The surface our binder covers, on a single-stranded DNA-binding protein from Lactobacillales, spans a helix, neighbouring strands and an arginine off to one side. Every structure and binding outcome here is computed, and none is measured.

The target: MLNTVHLIGRLTEVVDLSYTPSGNAVGKFLLAVNRNYKNQDGEREADFLRCVIWKKGAEMLADMAVKGSLVRISGRLQTRTYENKNGQKVYVTEVLVTEFELLESRETTEKRKNNQANDTKEEPSINYPDRKENEVEDDDLPF

The starting binder: GYVFNADPESPEDWIRQLYRYYLSEDGDPDSFARWFFANGLERILGISADEARRLIEEVKREQ

The predicted pose of the binder on its target:
């Protein structure tokens, strides 16, 4: 069955790296993808797409990319569910990353790291959906 | 740039991808091992330094 996603965008924060009870790494991040058009105010809006990457790929991406890194992500759409405060099942759609490409040089990435250590820039807060979908469980592993 | 497979079969496959990436960034082949260990990549891959050195030699020989 056909299910493929290809995105170019920037990490909104460093990869959120955590580990399952069995020791498998999982990385979660939002990818900001600009639309290819401007709205009536002349501004380009962005889509904020939830991405998940597992195992050594998670650790490598977390090590190699920083907030603001420009990357290409390839993968497939997946859904998972959780129960909200009212006991209702909520479906969350995420991109399961199977390939990634770093679109900026190592030098640019290192400059970005250094600026973030010393930089207090004010950027708009990104409103993420319910934080419970960020929890990592062994039954969420794709294997 | 270089396209990484996020879940290759082995640490050697990871090292092969990392070497190709390193070269795509105009890295000096003779300096790859230094770059590899300076970034702690053997720890990320979960292998010993000796095993990583052996695999690096194997990967470079394939090129």
């Amino acid at each position: 069955m056909l299910n493929t996603v290809h995105l170019i965008g920037r990490l909104t924060e460093v990869v959120d790296l955590s580990y399952t009870p069995s020791g498998n790494a999982v990385g979660k991040f939002l990818l900001a993808v600009n639309r290819n058009y401007k709205n009536q105010d002349g501004e380009r809006e962005a889509d904020f797409l939830r991405c998940v990457i597992w195992k050594k790929g998670a650790e490598m991406l977390a090590d190699m990319a920083v907030k603001g890194s420009l990357v290409r992500i390839s993968g497939r759409l997946q859904t998972r569910t959780y129960e909200n405060k009212n006991g209702q099942k909520v479906y969350v759609t995420e991109v399961l990353v199977t390939e990634f490409e770093l679109l900026e040089s190592r030098e640019t990435t290192e400059k970005r790291k250094n600026n973030q250590a010393n930089d207090t820039k004010e950027e708009p807060s990104i409103n993420y959906p319910d934080r419970k979908e960020n929890e990592v469980e062994d039954d969420d592993l794709p294997f | 740039g270089y396209v990484f497979n996020a879940d290759p079969e082995s640490p050697e496959d990871w090292i092969r991808q990392l070497y190709r990436y390193y070269l795509s960034e105009d890295g000096d082949p003779d300096s790859f091992a230094r770059w590899f260990f300076a970034n702690g990549l053997e720890r990320i891959l979960g292998i010993s330094a000796d095993e990583a050195r052996r695999l690096i030699e194997e990967v470079k020989r394939e090129q």

The binder's opening loop forms backbone hydrogen bonds with target T98 and F100, while its helices cover target M60 and M64 and reach R106. We compare each design with the best so far, the incumbent.

## Design 1: V3T

We begin in the binder's loop, where V3 rests against target R72, E99 and E101. The predicted effect of V3T is neutral. Threonine keeps the E99 contact and hydrogen-bonds to R72 and E101, but such bonds may only replace those made with water.

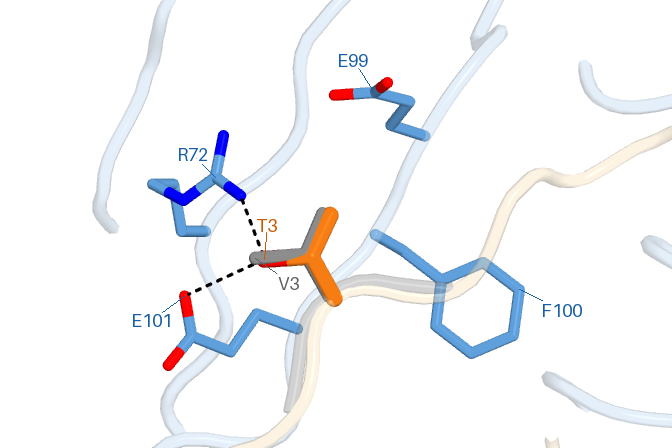
V3T beside target R72, E99 and E101, with the old side chain gray, the new one orange and target residues blue. Dashes in these pictures mark polar contacts in a single prediction; some don't hold up in repeat predictions, and the text doesn't count them.

## Design 2: F4V+A6L

Binder F4 lies against target M64 and F100. A6 touches target I53 and T98, and its backbone bonds to G57 and T98. The predicted effect is strongly negative, and the binder has no reliable placement. Valine may leave a gap, or leucine may crowd the loop.

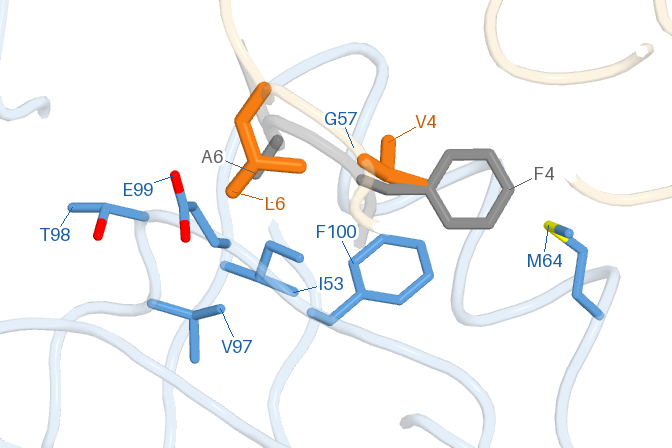
F4V+A6L with target I53, M64, T98 and F100.

## Design 3: S10T

Binder S10, further along the loop, makes no lasting contact with the target. Here the predicted effect is positive, and S10T enters the incumbent. Threonine makes no lasting contact either, so the contacts offer no explanation.

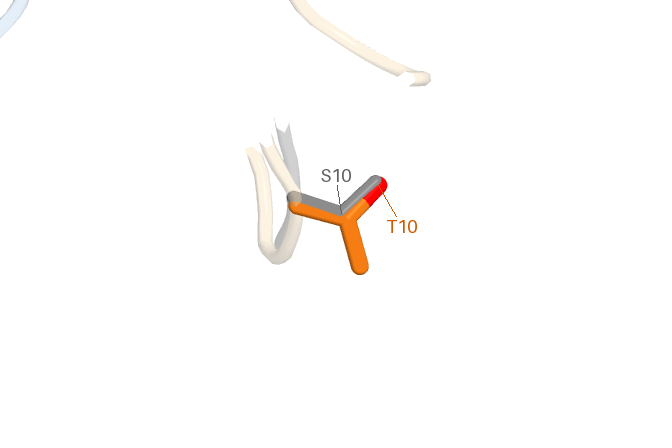
S10T, with no target residue near enough to draw.

## Design 4: V3T+Y22H

Binder V3 now touches target E99 and E101, and Y22, in the first helix, leans on target R106. We get a large positive predicted effect and carry both edits forward.

T3 again hydrogen-bonds to R72 and E101. H22 stays against R106 and adds a hydrogen bond, plausible because neutral histidine can accept one from arginine. Since V3T was neutral earlier, we might suspect H22, but it is never tried alone.

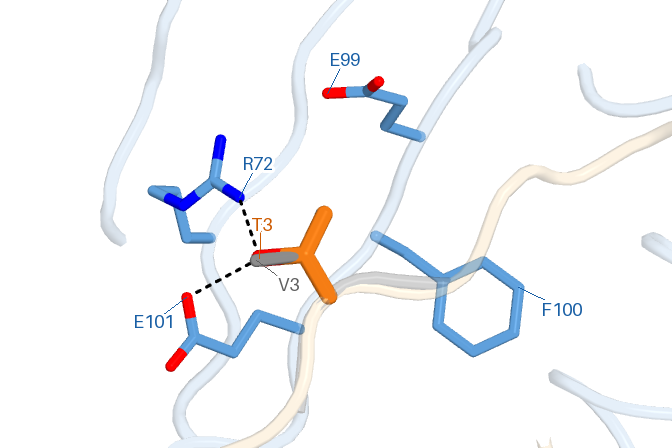
V3T among target R72, E99, F100 and E101.

## Design 5: F4Y+D7N+I44K

Binder F4 meets target M64 and F100, and D7 now touches F143. I44, in the third helix, contacts target E59, M60 and D63, with a backbone bond to K56. The predicted effect is sharply negative. No dependable pose emerges, perhaps because a hydroxyl and a charge land where nonpolar side chains sat.

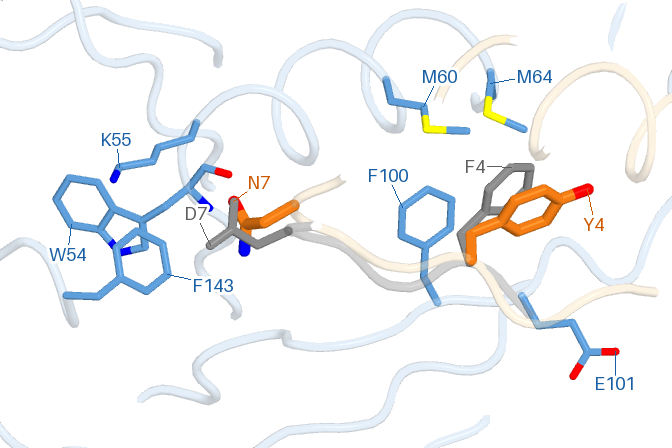
F4Y and D7N near target M64, F100 and F143.

## Design 6: A6I+L18Q+I44Y

Binder A6 sits by target I53 and T98, L18 touches M64, and I44 lies along the target's helix. Together the edits have a large negative predicted effect. The placement becomes uncertain, which could reflect extra bulk at 6 or 44, or a polar amide against methionine.

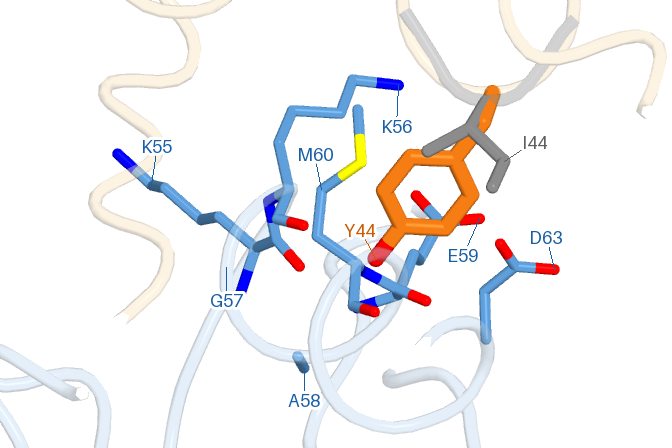
I44Y, laid onto the incumbent's pose, with target K56, E59, M60 and D63.

## Design 7: F4L+A6M

We return to the binder residues that meet target M64 and F100, and I53 and T98, respectively. The predicted effect is heavily negative, leaving no trustworthy pose. Both replacements are hydrophobic, so greasiness alone seems insufficient here.

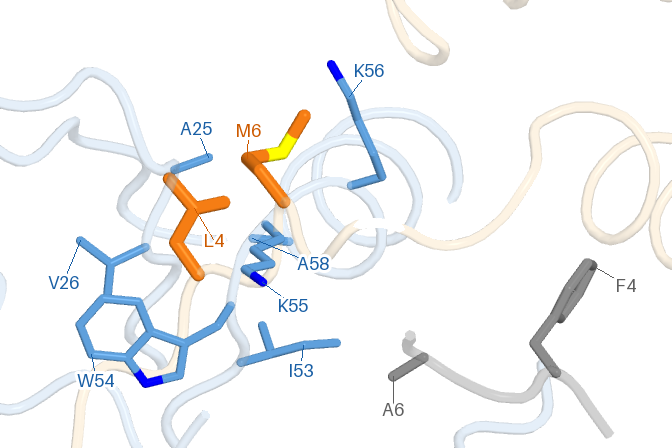
F4L+A6M, laid onto the incumbent's pose, near target I53, W54 and K55.

## Design 8: A6H+L41H

Binder A6 adjoins target I53 and T98, while L41 only grazes M60 and D63. This pair has a negative predicted effect.

Yet H6 keeps alanine's contacts, reaches target F143 and bonds to the backbone of W54. H41 settles on M60 and hydrogen-bonds to D63. Binder D7 regains its original salt bridge with target K55, though binder W14 loses target F100. Extra contacts may come at the price of strain.

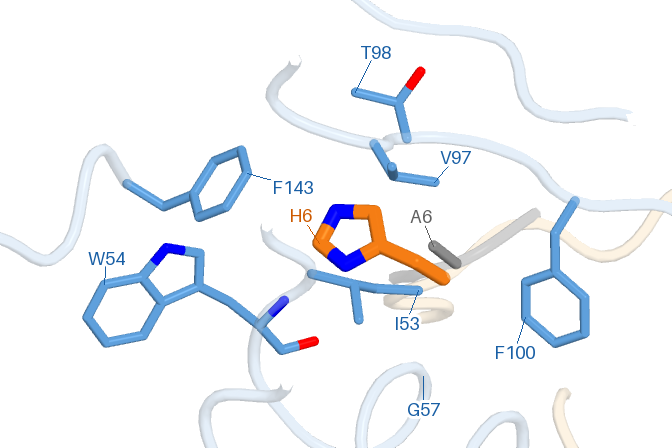
A6H with target I53, W54, T98 and F143.

## Design 9: Y2R+F4V+W35E

Binder Y2 brushes target F100, E101 and L102, F4 covers M64 and F100, and W35 rests on R106. What follows is a large negative predicted effect, with no convincing pose. Three aromatic rings disappear, and any attraction between glutamate and R106 apparently cannot compensate.

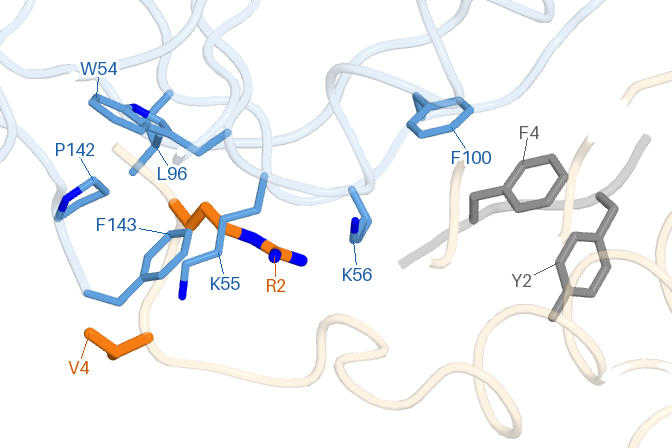
Y2R and F4V, laid onto the incumbent's pose, with target W54, F100 and F143.

## Design 10: F4I+A6S+N39D

Alongside binder F4, on target M64 and F100, and A6, on I53 and T98, we edit N39, which skims target D63. The predicted effect comes out negative.

I4 and S6 preserve the old contacts, and serine adds bonds to the backbone of target V97 and T98. But D39 puts a negative charge beside D63, and repulsion may contribute. Binder I44 also loses D63, and W14 loses F100.

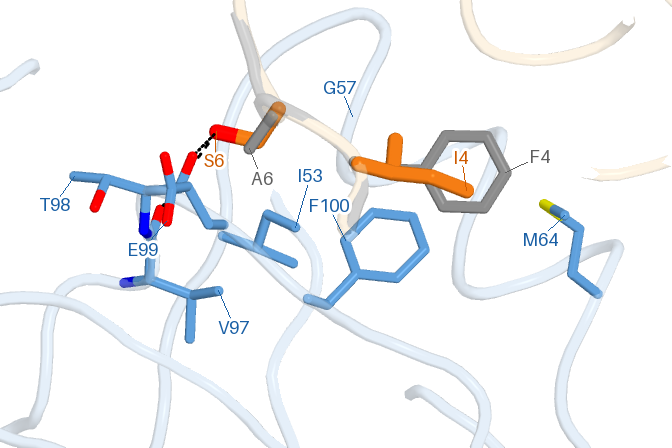
F4I and A6S with target M64, V97, T98 and F100.

## Design 11: Y2K+D7W+L45D

Binder Y2 lightly touches target F100 through L102, D7 meets F143, and L45 sits on M60. For this trio the predicted effect is strongly negative. The pose is unresolved, and one possible cause is the cost of burying aspartate against methionine.

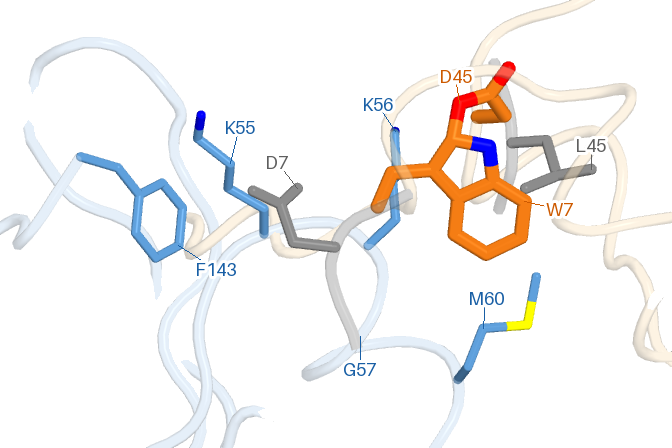
D7W and L45D, laid onto the incumbent's pose, near target K55, M60 and F143.

## Design 12: T3R+L18I+E25R

Binder T3 bonds to target R72 and E101, and L18 touches M64. E25 lies against target S105 and R106, bonding to the latter's backbone. The predicted effect is negative by a wide margin, with no firm placement. Each new arginine would face a target arginine, so repulsion is plausible.

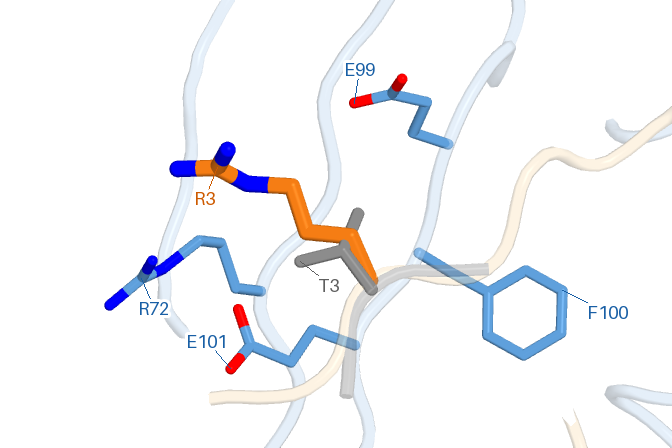
T3R beside target R72, E99 and E101.

## Design 13: A6R+E25Y+L45K

Binder A6 contacts target I53 and T98, E25 meets S105 and R106, and L45 covers M60. A large negative predicted effect results, and the binder finds no clear position. Long charged side chains probably suit neither nonpolar site, and losing the glutamate may add to the cost.

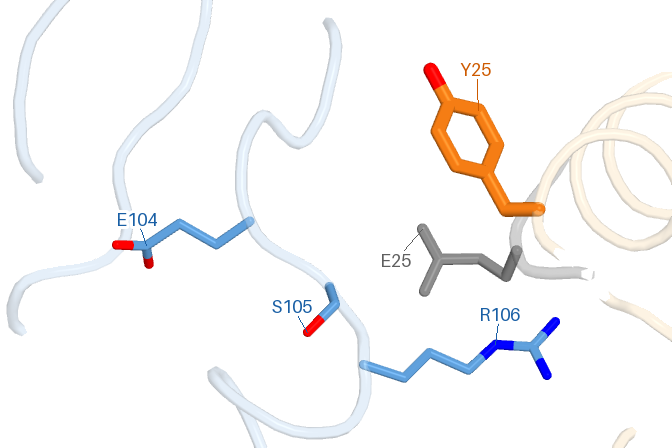
E25Y, laid onto the incumbent's pose, with target E104, S105 and R106.

## Design 14: D30A

Binder D30, in the second helix, has no persistent target contact. The predicted effect is negligible, so the incumbent stays. Alanine makes none either, suggesting this charge matters little to the interface.

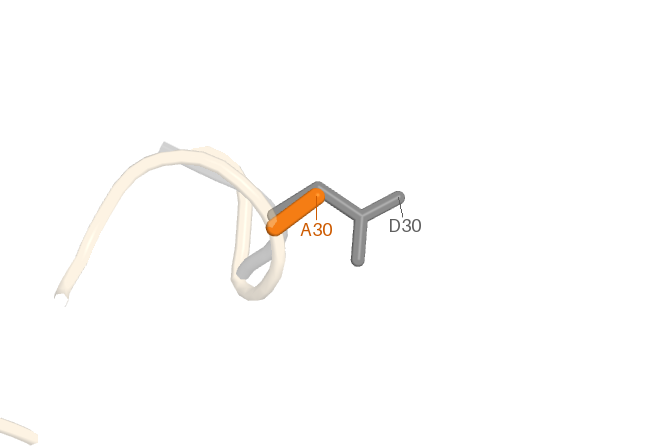
D30A, with no target residue within drawing range.

## Design 15: D7E+P8A+L41Y

Binder D7 touches target F143, P8 has no regular partner, and L41 just reaches M60 and D63. The predicted effect is positive, and all three edits join the incumbent.

The longer E7 touches T98 as well as F143, while A8 stays clear. Y41 lies on M60 and hydrogen-bonds to D63, fitting chemistry for a ring tipped with a hydroxyl. Binder A6 gains target F100 but loses its G57 bond, and W14 loses F100. Histidine at 41 had the same partners in design 8, so we cannot credit those contacts alone.

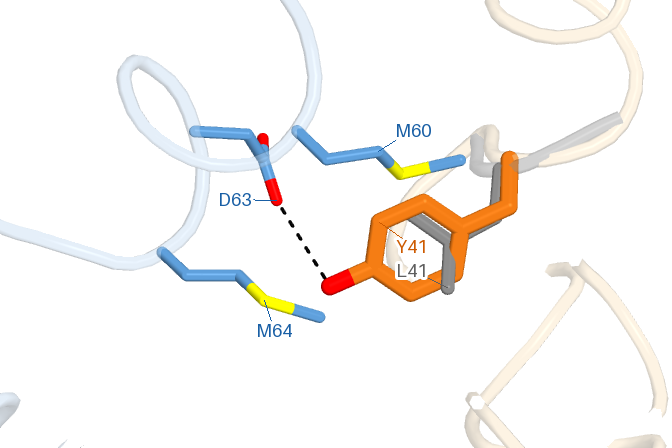
L41Y with target M60, D63 and M64.

## Design 16: T3P

Binder T3 hydrogen-bonds to target R72 and E101 and touches E99. With proline, the predicted effect is essentially nil, and we keep threonine. P3 retains only the E99 contact, which suggests that both hydrogen bonds are dispensable.

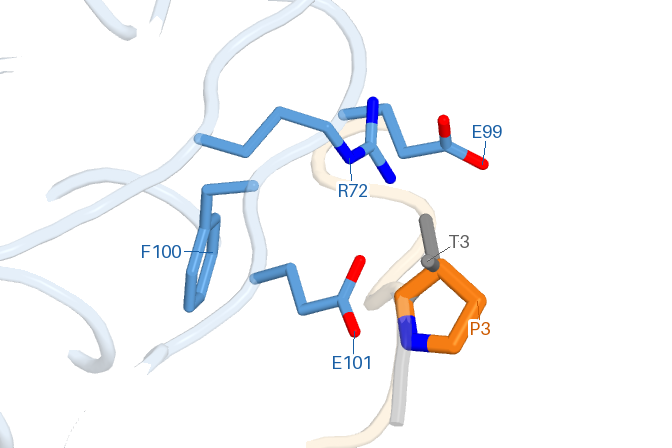
T3P near target R72, E99 and E101.

## Design 17: T3D+A6Y+I44D

Binder T3 bonds to target R72 and E101, A6 nestles among I53, T98 and F100, and I44 contacts E59, M60 and D63. The predicted effect proves strongly negative, without a credible pose. Both aspartates would sit beside target acids, and tyrosine may overfill alanine's space.

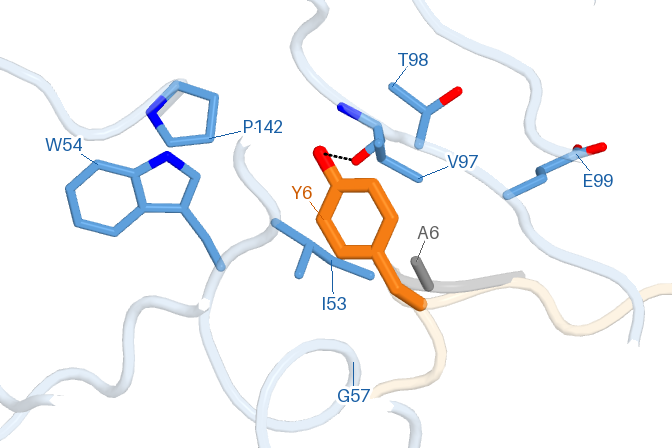
A6Y with target I53, V97 and T98.

## Design 18: W35Y

Binder W35 lies against target R106. Swapping the ring has a neutral predicted effect, and tryptophan remains. Tyrosine keeps the contact, probably because either aromatic face can accommodate an arginine.

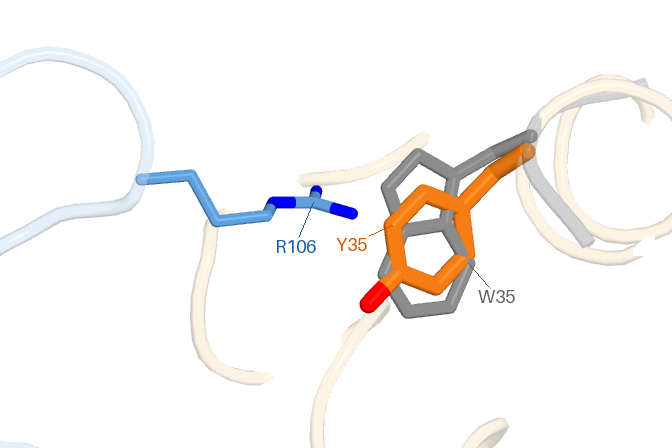
W35Y beside target R106.

## What this target wants

The best design overall is design 15, carrying V3T+D7E+P8A+S10T+Y22H+L41Y. Against the start, its predicted effect is large and positive, and its interface is modelled with confidence.

The final binder: GYTFNAEAETPEDWIRQLYRYHLSEDGDPDSFARWFFANGYERILGISADEARRLIEEVKREQ

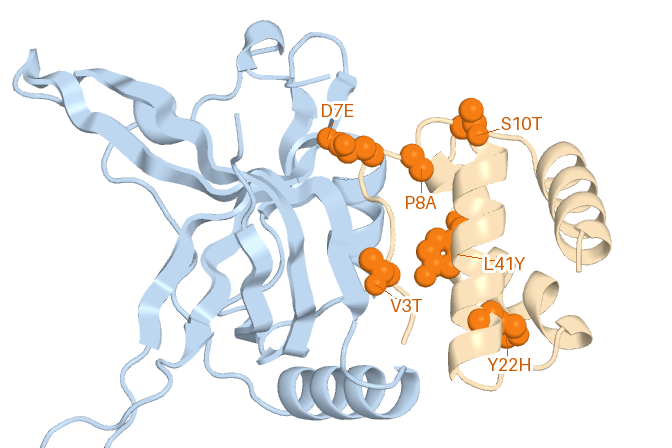
The final complex, with the target pale blue, the binder pale orange and side chains that differ from the start as orange spheres.

The predictions favor keeping binder F4 and A6, an aromatic ring and a small side chain, whose backbones bond to target F100 and T98. Every design replacing either fares worse, though always with other edits present. Along the target's helix, they favor nonpolar cover for M60 and M64 from binder W14, Y21, I44 and L45, with Y41 also bonding to D63.

Around target R106, the favored arrangement includes binder Y21, H22, E25 and either tryptophan or tyrosine at 35. Binder position 3 accepts valine, threonine or proline, and threonine at 10 helps for reasons the contacts do not reveal.

As inferences from combined edits, the predictions argue against charges at binder positions 44 and 45, acids beside target D63, and arginines facing target R72 or R106. Added hydrogen bonds alone are no assurance of better predicted binding.